# Tuning a nanobody against an Enterococcus DUF1659 protein

The target is a DUF1659 domain-containing protein from Enterococcus: MKLHKQTKLTAQLTIVGEEKPQKQTFANVIENPEGTAIMALGEVMASFDPENTSVASMIETVEFEHTN

The starting nanobody, numbered sequentially rather than by an antibody scheme: QVQLQESGGGLVQPGGSLRLSCAASGTDGVPIALGWYRQAPGKERELVASIISGFPPLYAESVEGRFTISRDNVKNTLYLQMNSLKPEDTAMYYCRDFVSGSWGQGTQVTVSS

A model of the two together, with the target as the first chain:
Amino acid sequence: MKLHKQTKLTAQLTIVGEEKPQKQTFANVIENPEGTAIMALGEVMASFDPENTSVASMIETVEFEHTN
Amino acid sequence: QVQLQESGGGLVQPGGSLRLSCAASGTDGVPIALGWYRQAPGKERELVASIISGFPPLYAESVEGRFTISRDNVKNTLYLQMNSLKPEDTAMYYCRDFVSGSWGQGTQVTVSS
């Protein structure tokens, strides 16, 4: 039996003047979030500092457990 | 075509409270991603709070713990409860739908002695 355990989203944010992208992770995300909501989350995260921040990508990480 | 209309702004003393409303119309169902922005005189418009279906609300650091964003999906209305208001919260407050990119016309909040 395949059981959904967790979905996380990670925003990879490009910050002006920084070589490494900043990562911000959201736990407690519903199973199978809509792509439009995922992209809106990225825009919101960047919008807190729009002059210096943009979204490079959104990463969806899903964990399943297989049991007998 | 999404249309947004803010209301509930006004003049309030420091430490006071206000509740802003944003009525949404012209949507295909419940809006997915809504937020409140504010713009103080001489400053750029800044995101204050957001609410996105399936995610916890997010707040600017300057308002966290004092402001609460919420929504009523039956009325298609977004709210911002503003408590412990400070003079630096003085601004025009705008509602935004992130998916359509639409803005409301704003409601003024003035916090002054």

All structures and binding effects here are computed, and however believable they look, none has been measured.

## CDR2 and its neighboring loops

The first step makes two mutations in the binder's CDR2, Ser53Arg and Phe55Leu. Ser53 only grazes the target's Ala37, while Phe55 rests against target residues Leu9, Val29, Ala37 and Leu41.

The result is a better predicted binder and becomes the running best. Arg53 forms a salt bridge with the target's Glu34, Leu55 keeps the old ring's partners except Ala37, and the binder's Gly54 gains a backbone-to-backbone hydrogen bond with target Ile30. Either the charge pairing or a closer fit of the loop could be responsible.

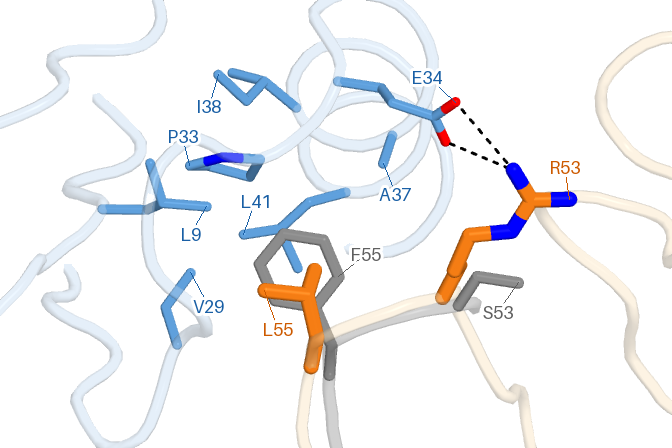
Ser53Arg and Phe55Leu near target Leu9, Val29, Glu34 and Leu41, with old side chains in gray, new ones in orange and target residues in blue. In every panel, a dashed line is a polar contact in that particular model; some don't hold up in repeat predictions, and the text doesn't count them.

Further along CDR2, Leu58Val shortens a side chain that lies against the target's Phe26 and Phe48. This gives a better predicted binder, so valine is carried forward. It touches target Val44 and Phe48, while the binder's Ile52 loses its own contact with Val44. Position 58 may benefit from sitting closer to this part of the target helix.

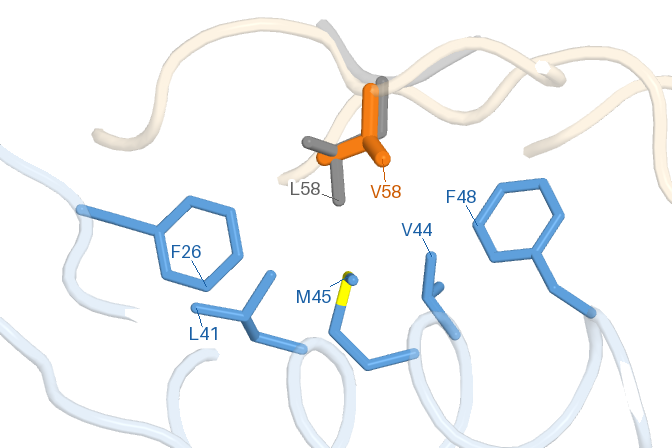
Leu58Val among target Phe26, Val44 and Phe48.

Next, Ile32Val in CDR1 is paired with Phe98Trp in CDR3. Ile32 touches the target's Thr36 and Ala37, and Phe98 lies on its Glu43 and Val44.

The variant is a much poorer predicted binder and is set aside. Both new residues keep those partners, but the binder loses Arg96's salt bridge to target Glu43, Val99's contact with Thr36 and Ala60's with Phe48. The bulkier tryptophan may displace CDR3, though the valine could share the blame.

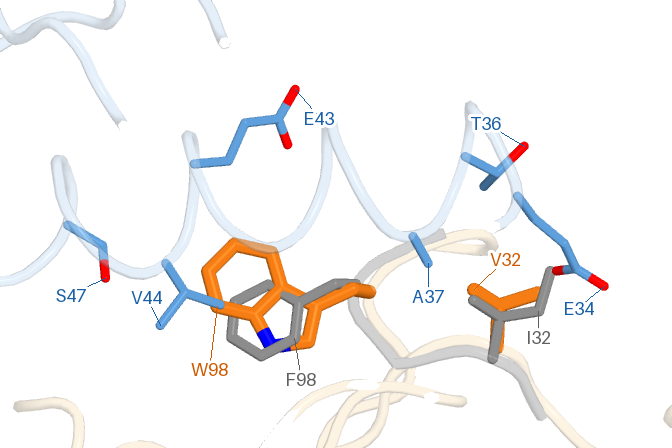
Ile32Val and Phe98Trp beside target Thr36, Ala37, Glu43 and Val44.

Back in CDR2, Gly54Lys adds a side chain where the backbone bonds to target Ile30, and Val58Gly removes the one touching target Val44 and Phe48. Together they make a far poorer predicted binder, with no reliable placement on the target. Crowding at 54 and lost packing at 58 are both plausible causes.

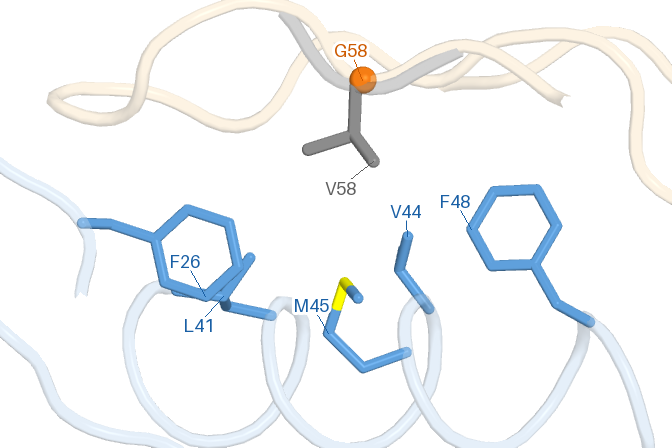
Val58Gly near target Val44 and Phe48, with the variant laid onto the earlier design's pose.

Gly54Arg changes only the glycine that hydrogen-bonds to the target's Ile30. Compared with the running best, this is a much poorer predicted binder. Arginine leans on Ile30, but the backbone bond is gone. Glycine probably allows a close approach or a backbone shape that is hard to achieve with a side chain attached.

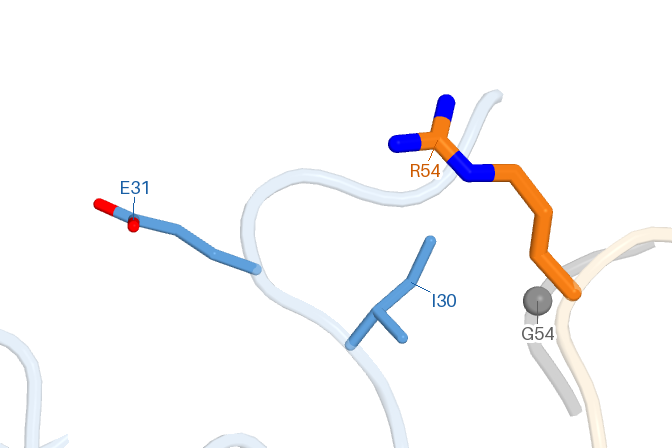
Gly54Arg beside target Ile30 and Glu31.

The following step combines Val58Leu with Phe98Tyr. Val58 contacts target Val44 and Phe48, and Phe98 contacts target Glu43 and Val44. What comes out is a far poorer predicted binder, and neither mutation is kept.

Leu58 now reaches only target Phe26. Tyr98 adds target Ala40, and the binder's Tyr37 and Pro56 pick up target Ser47 and Asn28 respectively. These additions apparently cannot offset position 58 leaving the helix, or the possible cost of putting a hydroxyl near a nonpolar surface.

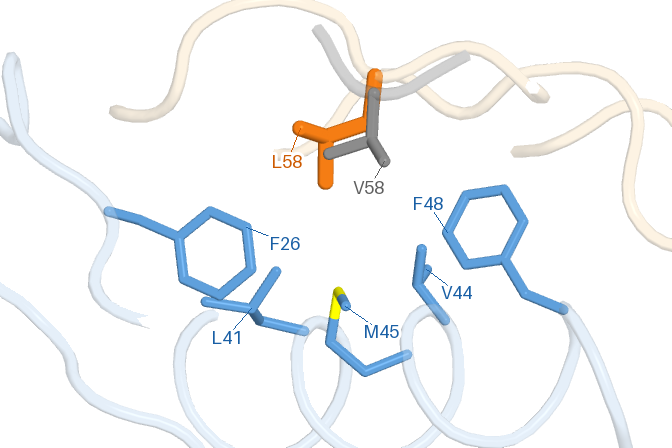
Val58Leu among target Phe26, Val44 and Phe48.

## CDR1 at the edge of the interface

Gly29Glu and Val30Pro alter two CDR1 residues that make no lasting contact with the target. The pair yields a better predicted binder, and both join the running best. Neither new residue settles on the target, so contacts do not explain the gain. Replacing a glycine and adding a proline might stiffen the loop in a useful shape.

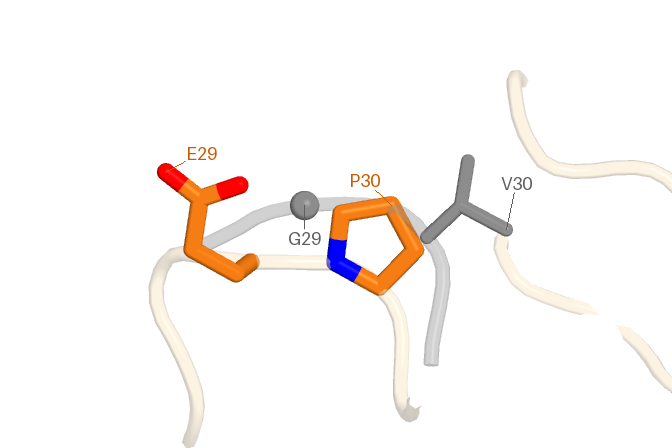
Gly29Glu and Val30Pro, with no target residue near enough to be drawn.

## Where CDR2 meets the target's loop and helix

Gly54Val and Pro56Leu come next. Gly54 holds the backbone bond to target Ile30, and Pro56 brushes target Ala27 and Asn28. This design is a much poorer predicted binder, and its position on the target is uncertain. Branched valine is probably an awkward substitute for glycine, although its effect cannot be separated from the loss of proline.

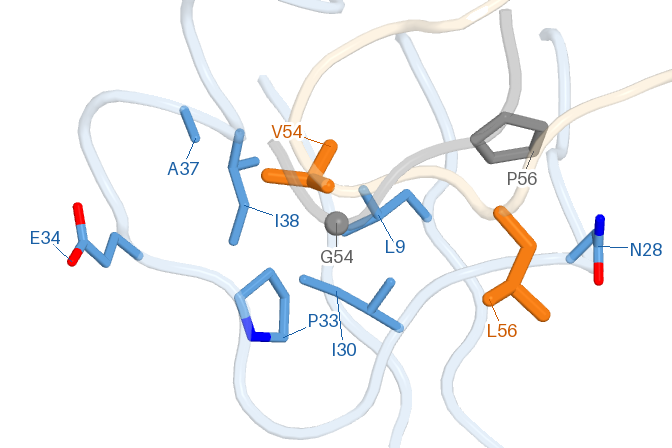
Gly54Val and Pro56Leu near target Asn28, Ile30 and Glu34.

On its own, Pro56Ser replaces the ring that skims the target's Ala27 and Asn28. The serine version is a poorer predicted binder, so proline stays. Only a faint contact with Asn28 remains. With so little packing at stake, proline's value may lie in restraining the CDR2 backbone.

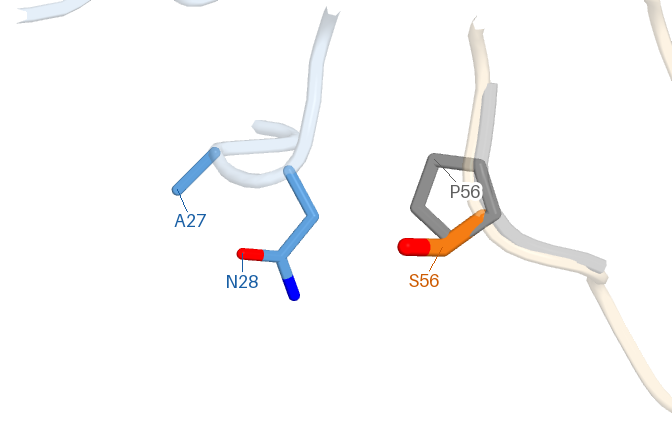
Pro56Ser beside target Ala27 and Asn28.

The next step joins Val58Gln to Gly101Asp in CDR3. Val58 sits on target Val44 and Phe48, whereas Gly101 has no stable partner on the target. A better predicted binder results, and it takes over as the running best.

Gln58 spans target Phe26, Val44, Met45 and Phe48, and the binder's Leu47 and Leu55 gain contacts with target Ser47 and Ala37 respectively. Although glutamine has a polar tip, its methylene groups and flat amide can lie against hydrophobic residues. That broader packing is a likely reason, but Asp101, still without a steady contact, may help indirectly.

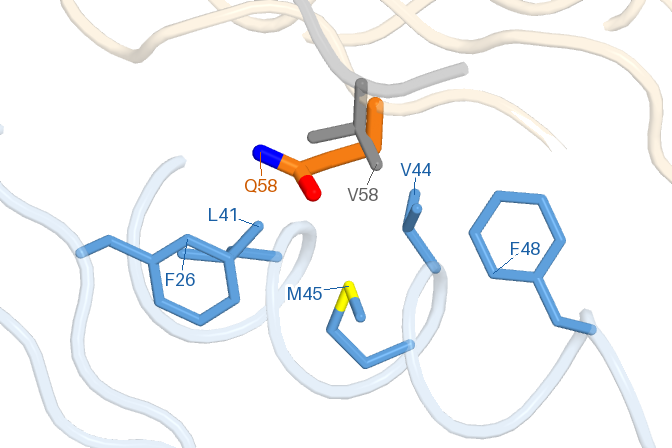
Val58Gln among target Phe26, Val44, Met45 and Phe48.

Gly54Glu puts an acidic side chain on the residue whose backbone pairs with target Ile30. The outcome is a far poorer predicted binder. Glu54 touches Ile30 and hydrogen-bonds to the backbone of target Glu34, but it also brings two negative charges together. The original backbone bond disappears, and the binder's Gln58 loses target Val44. Since arginine also costs heavily here, losing glycine probably matters more than the sign of the charge.

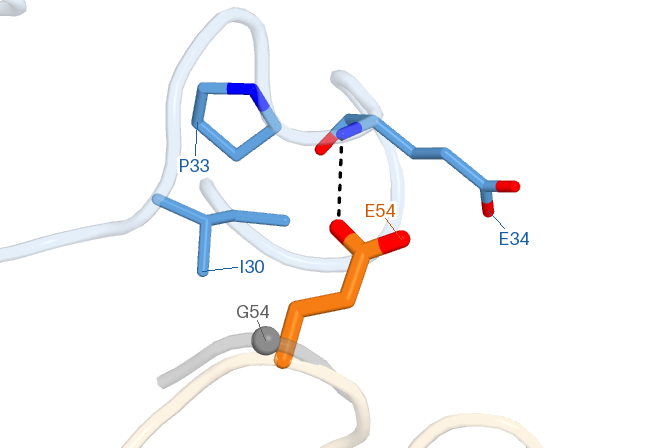
Gly54Glu near target Ile30, Pro33 and Glu34.

One position along, Leu55Gly removes the side chain nestled among target Leu9, Val29, Ala37 and Leu41. Without it, the nanobody is a much poorer predicted binder. Gly55 makes no consistent contact, the binder's Ile52 loses target Ala37 and Ala40, and its Leu47 loses target Val44. Leucine seems to act as a hydrophobic anchor that also seats other parts of the interface.

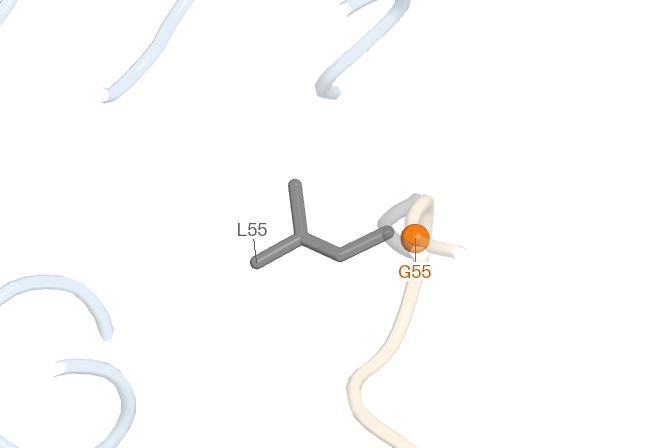
Leu55Gly, with the old binder laid onto the new pose and no target residue close enough to be drawn.

Gln58Asp places a shorter, charged residue where glutamine meets target Phe26, Val44, Met45 and Phe48. This makes a far poorer predicted binder, for which no dependable bound structure emerges. The likely obstacle is the cost of stripping water from a carboxylate in a hydrophobic patch.

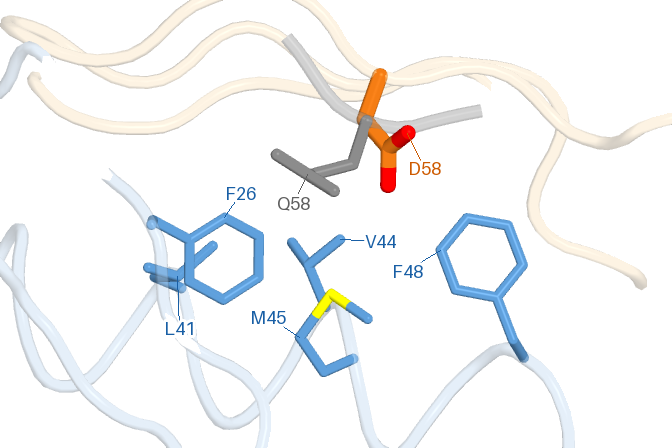
Gln58Asp among target Phe26, Val44, Met45 and Phe48.

## Along the hydrophobic face

Ser50Lys and Pro56Trp enlarge two CDR2 residues. Ser50 rests on target Val44, and Pro56 lightly touches target Ala27, Asn28 and Val29. The double mutant is a much poorer predicted binder and cannot be placed with confidence. Lysine may be too long and too charged for the space beside Val44, and tryptophan gives up proline's backbone restraint.

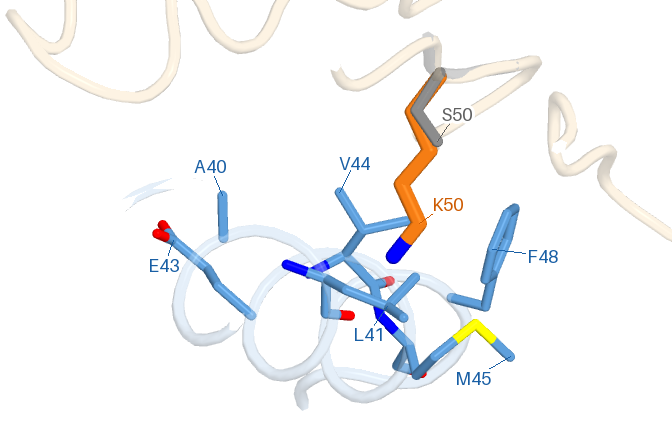
Ser50Lys near target Ala40, Glu43 and Val44, with the variant laid onto the earlier design's pose.

Leu55Trp adds bulk at the contact with target Leu9, Val29, Ala37 and Leu41, while Phe98Leu trims the residue on target Glu43 and Val44. Against the running best, this is a far poorer predicted binder, with no trustworthy pose to inspect. Tryptophan could overfill its site, or leucine could cover the helix less well than the ring does.

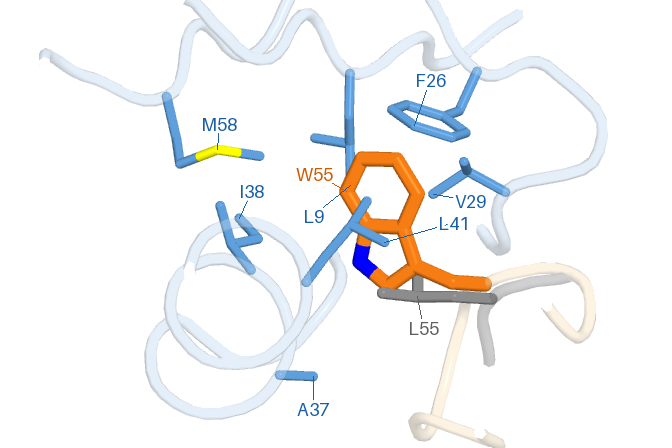
Leu55Trp near target Leu9, Val29, Ala37 and Leu41, with the variant laid onto the earlier design's pose.

Leu55Val shortens that same leucine, and Pro56Tyr replaces the proline that grazes target Ala27 through Val29. They produce a much poorer predicted binder. Val55 reaches only target Leu41, Tyr56 lies against target Asn28, and Gln58 slips off target Val44. Valine looks too short for the site, though losing proline may contribute as well.

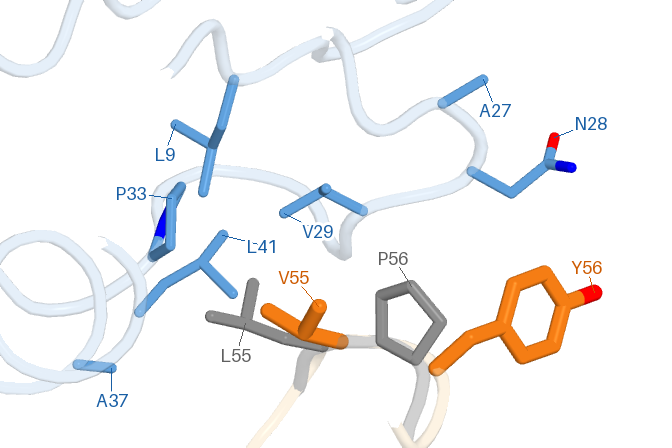
Leu55Val and Pro56Tyr near target Leu9, Asn28, Val29 and Leu41.

Arg53His and Gln58Leu change, respectively, the salt-bridge partner of target Glu34 and the residue covering target Phe26, Val44, Met45 and Phe48. The combination is a poorer predicted binder and is dropped.

His53 has no salt bridge and merely brushes target Ile30 and Ala37. Leu58 keeps the two phenylalanines but misses Val44 and Met45, and Leu55 loses target Ala37. Both the missing charge pair and the thinner packing could matter.

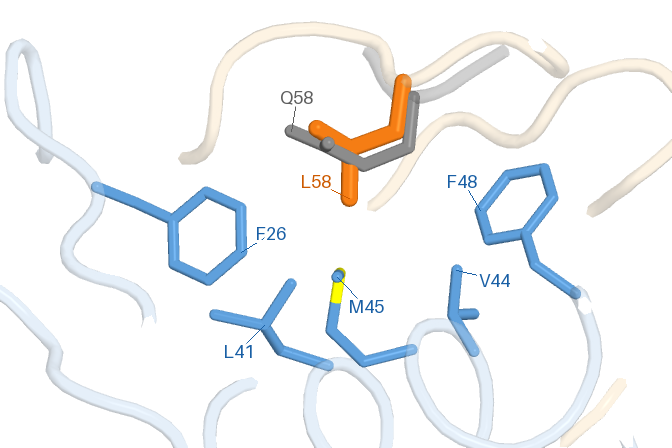
Gln58Leu among target Phe26, Val44, Met45 and Phe48.

Tyr59Phe takes the hydroxyl off a CDR2 residue in glancing contact with target Phe48. The variant is about as good a predicted binder as the running best, which keeps its tyrosine. Phenylalanine makes the same faint contact, suggesting that the hydroxyl contributes little.

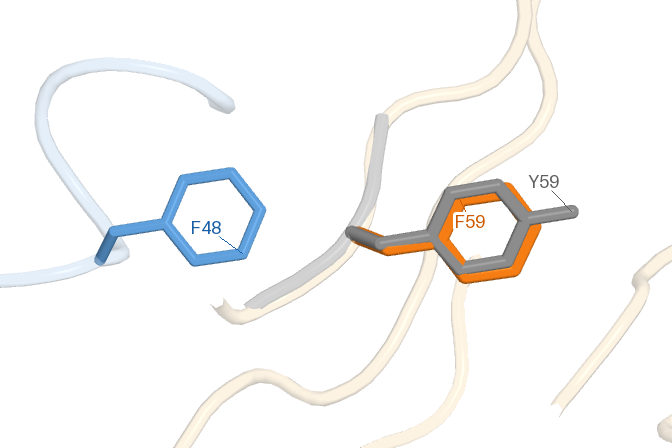
Tyr59Phe beside target Phe48.

## The interface as a whole

The best design overall carries Gly29Glu, Val30Pro, Ser53Arg, Phe55Leu, Leu58Gln (by way of valine) and Gly101Asp. It is a far better predicted binder than the starting nanobody, and its interface is modelled with confidence.

Its sequence is: QVQLQESGGGLVQPGGSLRLSCAASGTDEPPIALGWYRQAPGKERELVASIIRGLPPQYAESVEGRFTISRDNVKNTLYLQMNSLKPEDTAMYYCRDFVSDSWGQGTQVTVSS

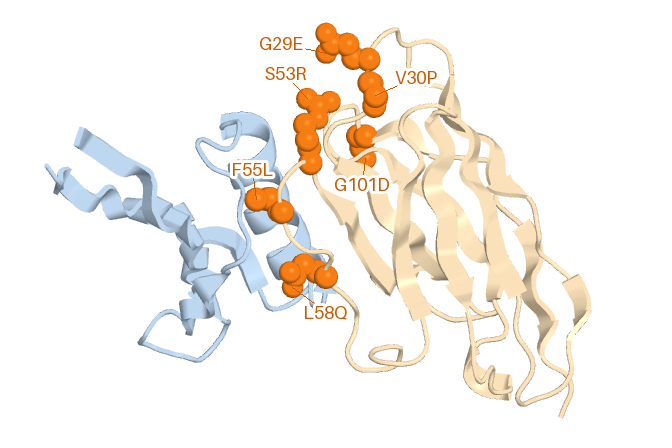
The final complex, with the target in pale blue, the binder in pale orange and side chains that differ from the start as orange spheres.

Against this target, the predictions favor an interface centered on CDR2. They prefer arginine at 53 to pair with target Glu34, glycine at 54 for the backbone bond to Ile30, leucine at 55 to fill the site around target Leu9, Val29 and Leu41, and proline at 56. At 58 they favor an uncharged side chain that reaches both target Val44 and Phe48, with glutamine making the broadest contact.

Around that core, the binder's Ile32, Leu47, Ser50, Ile52, Ala60, Phe98 and Val99 cover the target helix from Thr36 to Phe48, and Arg96 pairs with its Glu43. Residues away from the target deserve attention too, as the binder's Glu29 and Pro30 together suggest.

The predictions argue most clearly against adding a side chain at 54, emptying position 55 or putting aspartate at 58, and less strongly against giving up Pro56. Lysine at 50, tryptophan or valine at 55, and replacements for Phe98 also look risky, though each appears only alongside another mutation.